The target is the RRM domain of human heterogeneous nuclear ribonucleoprotein M: STVFVANLDYKVGWKKLKEVFSMAGVVVRADILEDKDGKSRGIGTVTFEQSIEAVQAISMFNGQLLFDRPMHVKMDER

The starting design is a 72-residue minibinder: SEELRDSKILLELFIKGVARFEKRYGRQYKRIAAKESKEGQRELLAFGAKTARRFERIHKKLVERIERLESQ

The two are predicted to dock like this:
């Protein structure tokens, strides 16, 4: 029940990511992937309580702009 | 302020996201409901009702946040 999120503006931290994706469901965990210098890679993951919430998040947000960048949202198939 | 601008961006994202969900949910619901058992139909309605309450709560929260920030 996890989505992969890419093309995030670098000012999007885990708190903002959680806030946005909480619109679609109960967010258990939100993470921003960082490089070795602690800087955002523009990539994150969001884990929902239920799989249907992850599907809903993709429907709501894939291709939508957050801070002028279209988010790429897909199911984390691992 | 930056916080006010960010909050307005979030509200716009929310409104657009809800519109996309409602468009997809309505079509899927009608097709699924026609083929589902009574139990499946009840579960789909319950999910829809829960989602509607979530959207109402979020919309109210964002609007109130913006109003508060504009009054500062």
């Amino acid at each position: 029940s996890t989505v992969f999120v890419a093309n995030l503006d670098y000012k999007v931290g885990w708190k903002k990511l959680k806030e946005v994706f909480s619109m679609a469901g109960v967010v258990v965990r939100a993470d921003i992937l960082e490089d070795k210098d602690g800087k955002s890679r523009g990539i994150g993951t969001v884990t929902f309580e239920q799989s249907i919430e992850a599907v809903q998040a993709i429907s709501m947000f894939n291709g939508q702009l957050l801070f002028d960048r279209p988010m790429h949202v897909k199911m984390d198939e691992r | 302020s930056e916080e006010l601008r960010d909050s307005k961006i979030l509200l716009e994202l929310f409104i657009k996201g809800v519109a996309r969900f409602e468009k997809r949910y309505g079509r899927q619901y009608k097709r699924i409901a026609a083929k589902e058992s009574k139990e499946g139909q009840r579960e789909l309605l319950a999910f829809g009702a829960k989602t509607a309450r979530r959207f109402e709560r979020i919309h109210k929260k964002l609007v109130e946040r913006i109003e508060r920030l504009e009054s500062q």

Two binder helices meet the target. On the first, Leu13 sits against the target's Val20, Phe61, Gln64 and Met71, while Glu2 and Asp6 pair with target Lys11. On the second, Phe55 and Ile58 cover the target's Met60 and Met23, and Arg65 pairs with target Glu19. Nothing here is measured; structures and binding outcomes alike are computed. Each trial modifies the baseline, the best design so far.

## Trial 1: Position 51

Asparagine goes in place of Thr51, a second-helix residue that grazes target Gln56. The predicted outcome against the baseline is a wash, and threonine stays. Asn51 hydrogen-bonds to Gln56, but pairing two amides may do little more than replace their bonds to water.

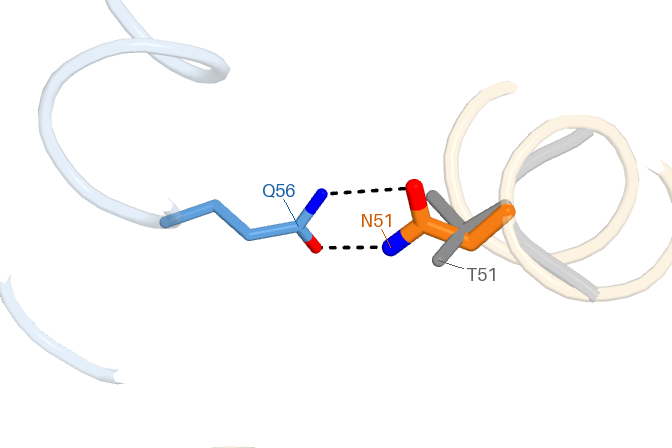
Asparagine in place of Thr51 beside target Gln56, with the old side chain gray, the new one orange and the target residue blue. In every panel, a dashed line is a polar contact in that particular model; the discussion ignores those that don't recur across predictions.

## Trial 2: Positions 16, 17 and 51

Arginine goes in place of Lys16, alanine in place of Gly17 and asparagine in place of Thr51. The first two brush target Gln64 from the first helix, Gly17 also skims target Met60, and Thr51 grazes target Gln56. This variant is modelled as a slightly stronger binder and becomes the baseline.

Arg16 hydrogen-bonds to the backbone of target Leu65, Ala17 rests on the target's Met60 and Phe61, and Asn51 again bonds to Gln56. Since Asn51 alone makes no difference, arginine's reach or alanine's added methyl probably helps.

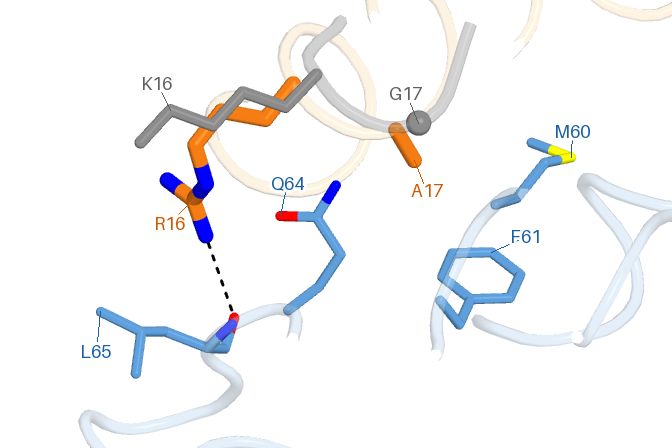
Alanine in place of Gly17 and arginine in place of Lys16, with target Met60, Phe61, Gln64 and Leu65.

## Trial 3: Positions 21, 24 and 54

The substitutions are asparagine in place of Phe21, serine in place of Arg24 and isoleucine in place of Arg54. Phe21 lies against the target's Gln56 and Met60, Arg24 grazes its Ser59, and Arg54 leans on its Ala24. With these substitutions, the modelled interaction is undermined, and none is kept.

Asn21 adds hydrogen bonds to Gln56 and Ser59, but Ile54 makes no lasting contact and both salt bridges to target Lys11 disappear. The new bonds apparently cannot repay those losses.

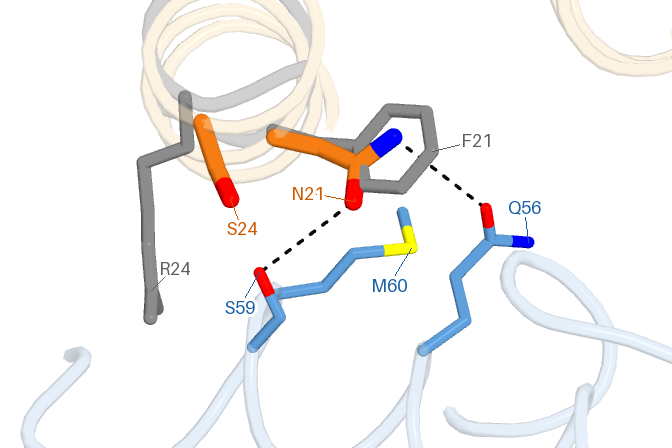
Asparagine in place of Phe21 and serine in place of Arg24, with target Gln56, Ser59 and Met60.

## Trial 4: Positions 9, 16 and 62

This trial puts valine in place of Ile9, isoleucine in place of Arg16 and tryptophan in place of Leu62. Ile9 touches the target's Phe67, Arg16 bonds to its Leu65 backbone, and Leu62 skims its Glu19 and Met23. The combination seems to diminish predicted affinity greatly and is dropped. The binder cannot be placed reliably on the target, so there are no contacts to explain the loss.

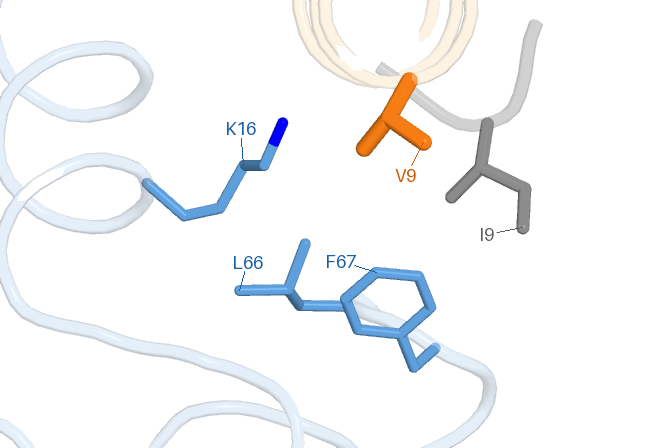
Valine in place of Ile9, with target Lys16, Leu66 and Phe67.

## Trial 5: Position 15

Asparagine goes in place of Ile15, a first-helix residue with no consistent target contact. The model expects binding to rise, and Asn15 joins the baseline. It makes no contact either, but binder Arg20 now leans on target Met60, and binder Arg54 on target Met23. The effect looks indirect, perhaps a change in how the helices settle.

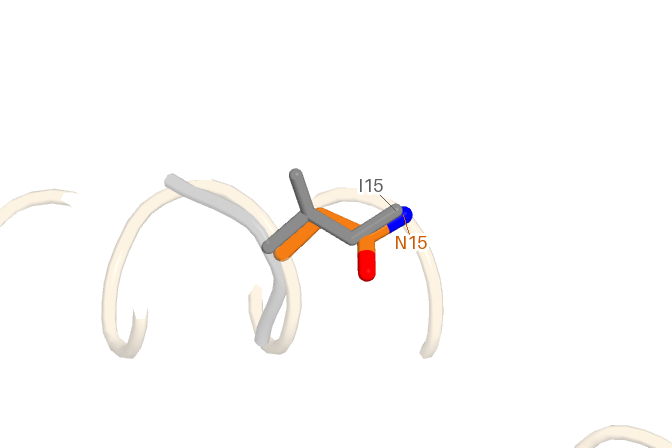
Asparagine in place of Ile15, with no target residue near enough to draw.

## Trial 6: Positions 15, 16 and 20

Phenylalanine goes in place of Asn15, lysine in place of Arg16 and glutamine in place of Arg20. Asn15 is off the interface, and Arg16 bonds to the target's Gln64 and Leu65. Arg20 bonds to the target backbone at Ser59 and Asn62 and lies along its Met60 and Gln64. Compared with the baseline, the computed outcome is a loss, and the set is discarded.

Binder Lys16 only brushes Gln64, although Gln20 forms a hydrogen-bond network of its own. Returning a hydrophobic residue to position 15 may undo the earlier gain, but the causes cannot be separated.

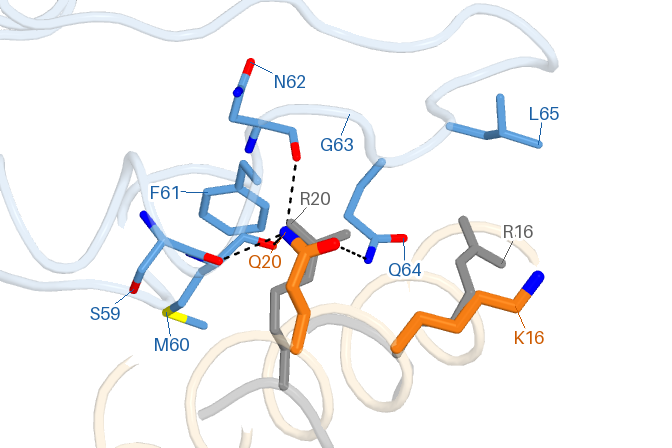
Glutamine in place of Arg20 and lysine in place of Arg16, with target residues Ser59 through Leu65.

## Trial 7: Positions 36, 41 and 61

Glycine goes in place of Glu36 in the loop, with methionine in place of Gln41 and glutamate in place of Lys61 on the second helix. None of the old residues steadily touches the target. This variant is predicted to be a stronger binder and becomes the baseline.

Gly36 and Met41 stay off the interface, Glu61 sits near the similarly charged target Glu19, and binder Arg16 gains a backbone hydrogen bond to target Gln64. These contacts do not clearly explain the gain, though a more flexible loop might help the helices seat.

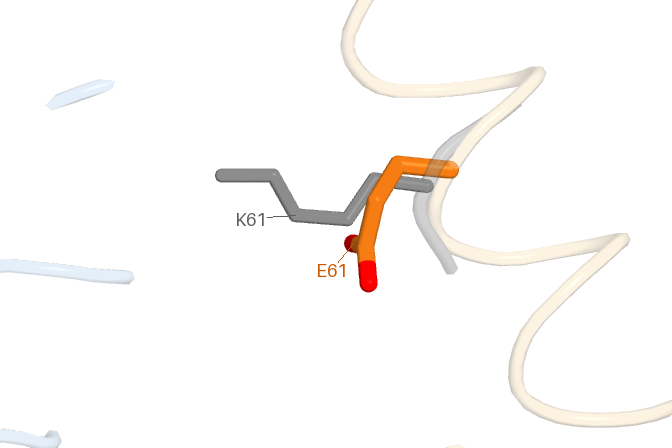
Glutamate in place of Lys61, with no target residue near enough to draw.

## Trial 8: Position 58

Leucine goes in place of Ile58, which covers target Met23 from the second helix. The substitution slightly undermines the modelled interaction, so isoleucine stays. Leu58 still meets Met23, but binder Phe47 leaves target Ile52 and binder Arg16 loses its new backbone bond. The different branching may shift the fit.

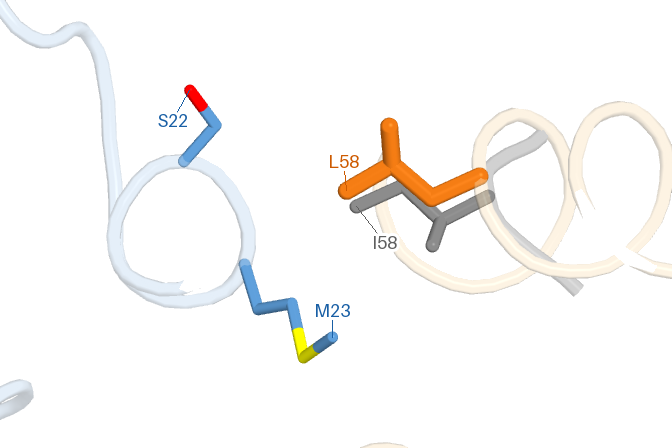
Leucine in place of Ile58, with target Ser22 and Met23.

## Trial 9: Positions 9, 14 and 47

The substitutions are threonine in place of Ile9, leucine in place of Phe14 and tyrosine in place of Phe47. The old residues touch the target's Phe67, Met23 and Ile52, respectively. The set seems to leave predicted affinity intact and is not adopted. Each new residue keeps the same partner, which probably explains the tolerance, and Tyr47 adds a hydrogen bond to target Gln56.

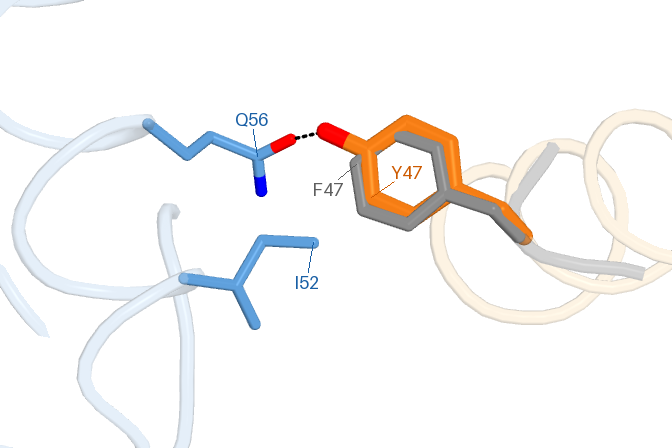
Tyrosine in place of Phe47, with target Ile52 and Gln56.

## Trial 10: Positions 6, 16 and 47

Glutamate goes in place of Asp6, lysine in place of Arg16 and tyrosine in place of Phe47. Asp6 meets the target's Lys11 and Phe67, Arg16 its Gln64 and Leu65, and Phe47 its Ile52. The model expects binding to hold, and the baseline stands.

Glu6 keeps both contacts, Tyr47 bonds to target Gln56, and binder Lys16 retains only the backbone bond to Gln64. Arginine's extra bonds may be dispensable, or their loss may be offset here.

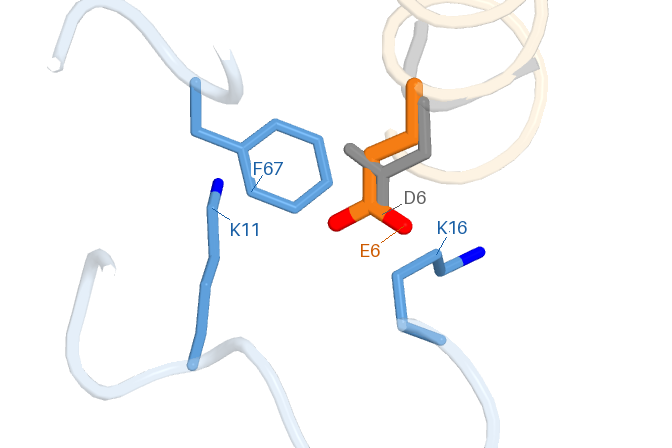
Glutamate in place of Asp6, with target Lys11, Lys16 and Phe67.

## Trial 11: Position 17

Methionine goes in place of Ala17, which rests on the target's Met60 and Phe61. The predicted result relative to the baseline is a loss, so alanine stays. Met17 also reaches target Met23, but neighbouring Arg16 loses its backbone bond to target Gln64. The longer side chain may prop the helix away from the surface.

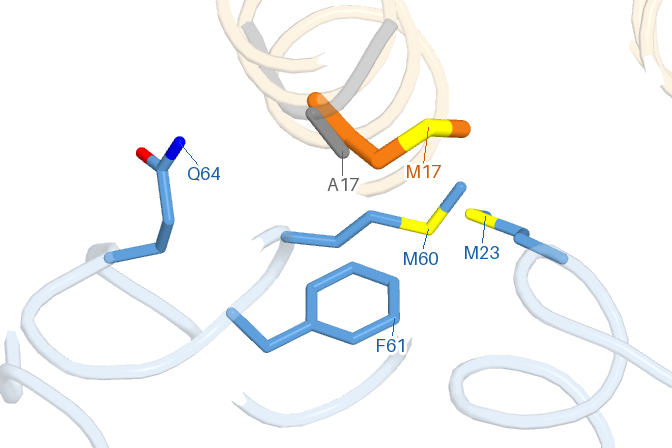
Methionine in place of Ala17, with target Met23, Met60, Phe61 and Gln64.

## Trial 12: Positions 31, 42 and 47

This trial puts glutamate in place of Arg31, lysine in place of Arg42 and tyrosine in place of Phe47. Only Phe47 touches the target, at Ile52. The variant is computed to bind about as well as the baseline and is set aside. Glu31 and Lys42 remain off the interface, and Tyr47's bond to target Gln56 again brings no evident benefit.

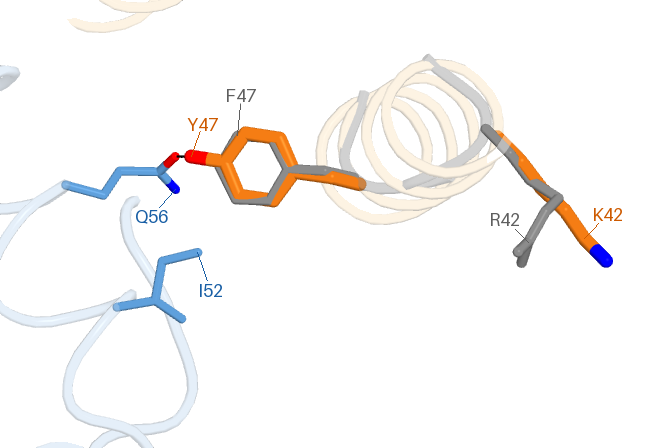
Tyrosine in place of Phe47 and lysine in place of Arg42, with target Ile52 and Gln56.

## Trial 13: Position 20

Valine goes in place of Arg20, which bonds to the target backbone at Ser59 and Asn62 and lies along its Met60 and Gln64. The modelled interaction is undisturbed, and the baseline stands. Val20 keeps only the Met60 contact, suggesting that arginine's hydrogen bonds contribute little on balance.

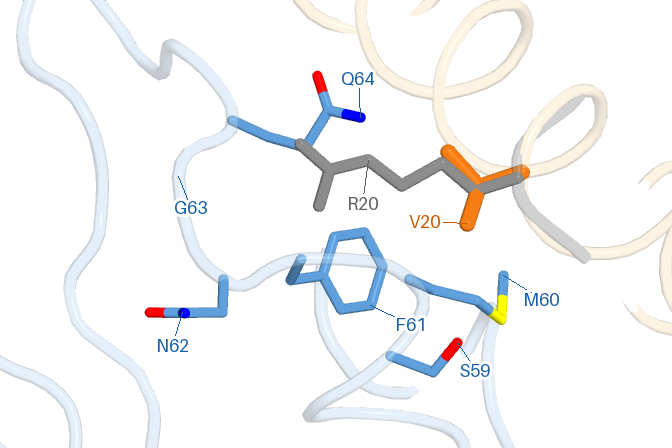
Valine in place of Arg20, with target residues Ser59 through Gln64.

## Trial 14: Positions 20, 35 and 47

Glutamate goes in place of Arg20, serine in place of Lys35 and tyrosine in place of Phe47. Arg20 has the contacts just described, Lys35 has none, and Phe47 touches target Ile52. Predicted affinity seems intact, and nothing is carried forward. Glu20 rests on target Met60, Ser35 stays clear, and Tyr47 bonds to target Gln56. Position 20 appears not to need a positive charge.

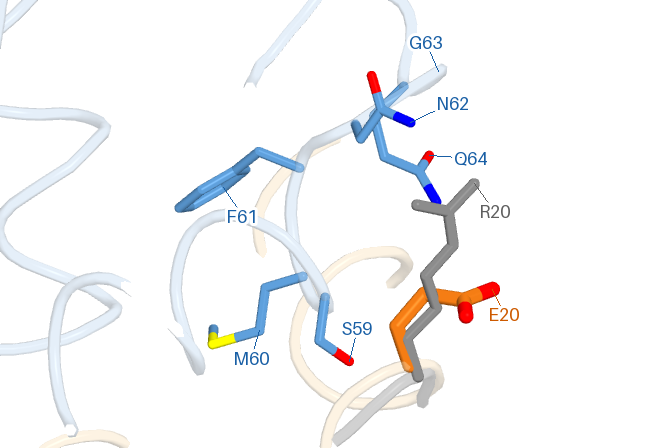
Glutamate in place of Arg20, with target residues Ser59 through Gln64.

## Trial 15: Positions 16, 20 and 65

Proline goes in place of Arg16, serine in place of Arg20 and histidine in place of Arg65. Arg16 bonds to the target's Gln64 and Leu65, Arg20 to its Ser59 and Asn62, and Arg65 pairs with its Glu19. The model expects binding to fall sharply, and the set is dropped.

Pro16 and Ser20 still contact Gln64, but the salt bridges to the target's Glu19 and Lys11 vanish. Proline may distort the first helix, though its effect is not isolated.

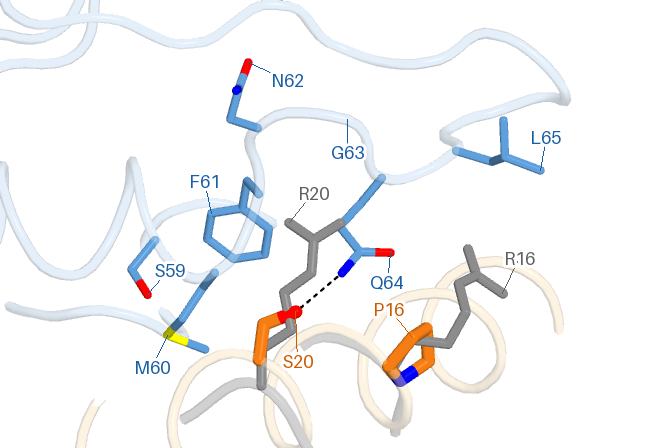
Serine in place of Arg20 and proline in place of Arg16, with target residues Ser59 through Leu65.

## The resulting design

The best design is that of trial 7, predicted to bind far better than the start. It carries Asn15, Arg16, Ala17, Gly36, Met41, Asn51 and Glu61.

Its sequence is: SEELRDSKILLELFNRAVARFEKRYGRQYKRIAAKGSKEGMRELLAFGAKNARRFERIHKELVERIERLESQ

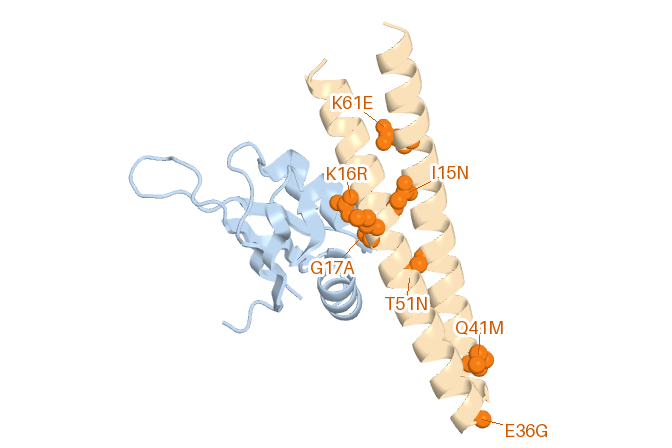
The final complex, with the target pale blue, the binder pale orange and side chains that differ from the start as orange spheres.

The predictions favor close hydrophobic cover of the target's Met23, Met60 and Phe61. On the binder, that means a small alanine at 17 and, narrowly, isoleucine over leucine at 58, alongside Leu13 and Phe55, which no trial varies. The favored designs also keep acids at 2 and 6 facing target Lys11, Arg65 facing target Glu19, arginine or lysine at 16, and Phe21 and Arg54, although that evidence comes from combined substitutions. Off the interface, asparagine is preferred at 15, and Gly36, Met41 and Glu61 help as a group.

Binder positions 9, 14, 20 and 47 accept alternatives that preserve their packing, and extra hydrogen bonds to target Gln56 bring no clear predicted gain. The predictions argue against bulk at 17 and, less directly, against proline or isoleucine at 16 and substitutions that cost the flanking salt bridges.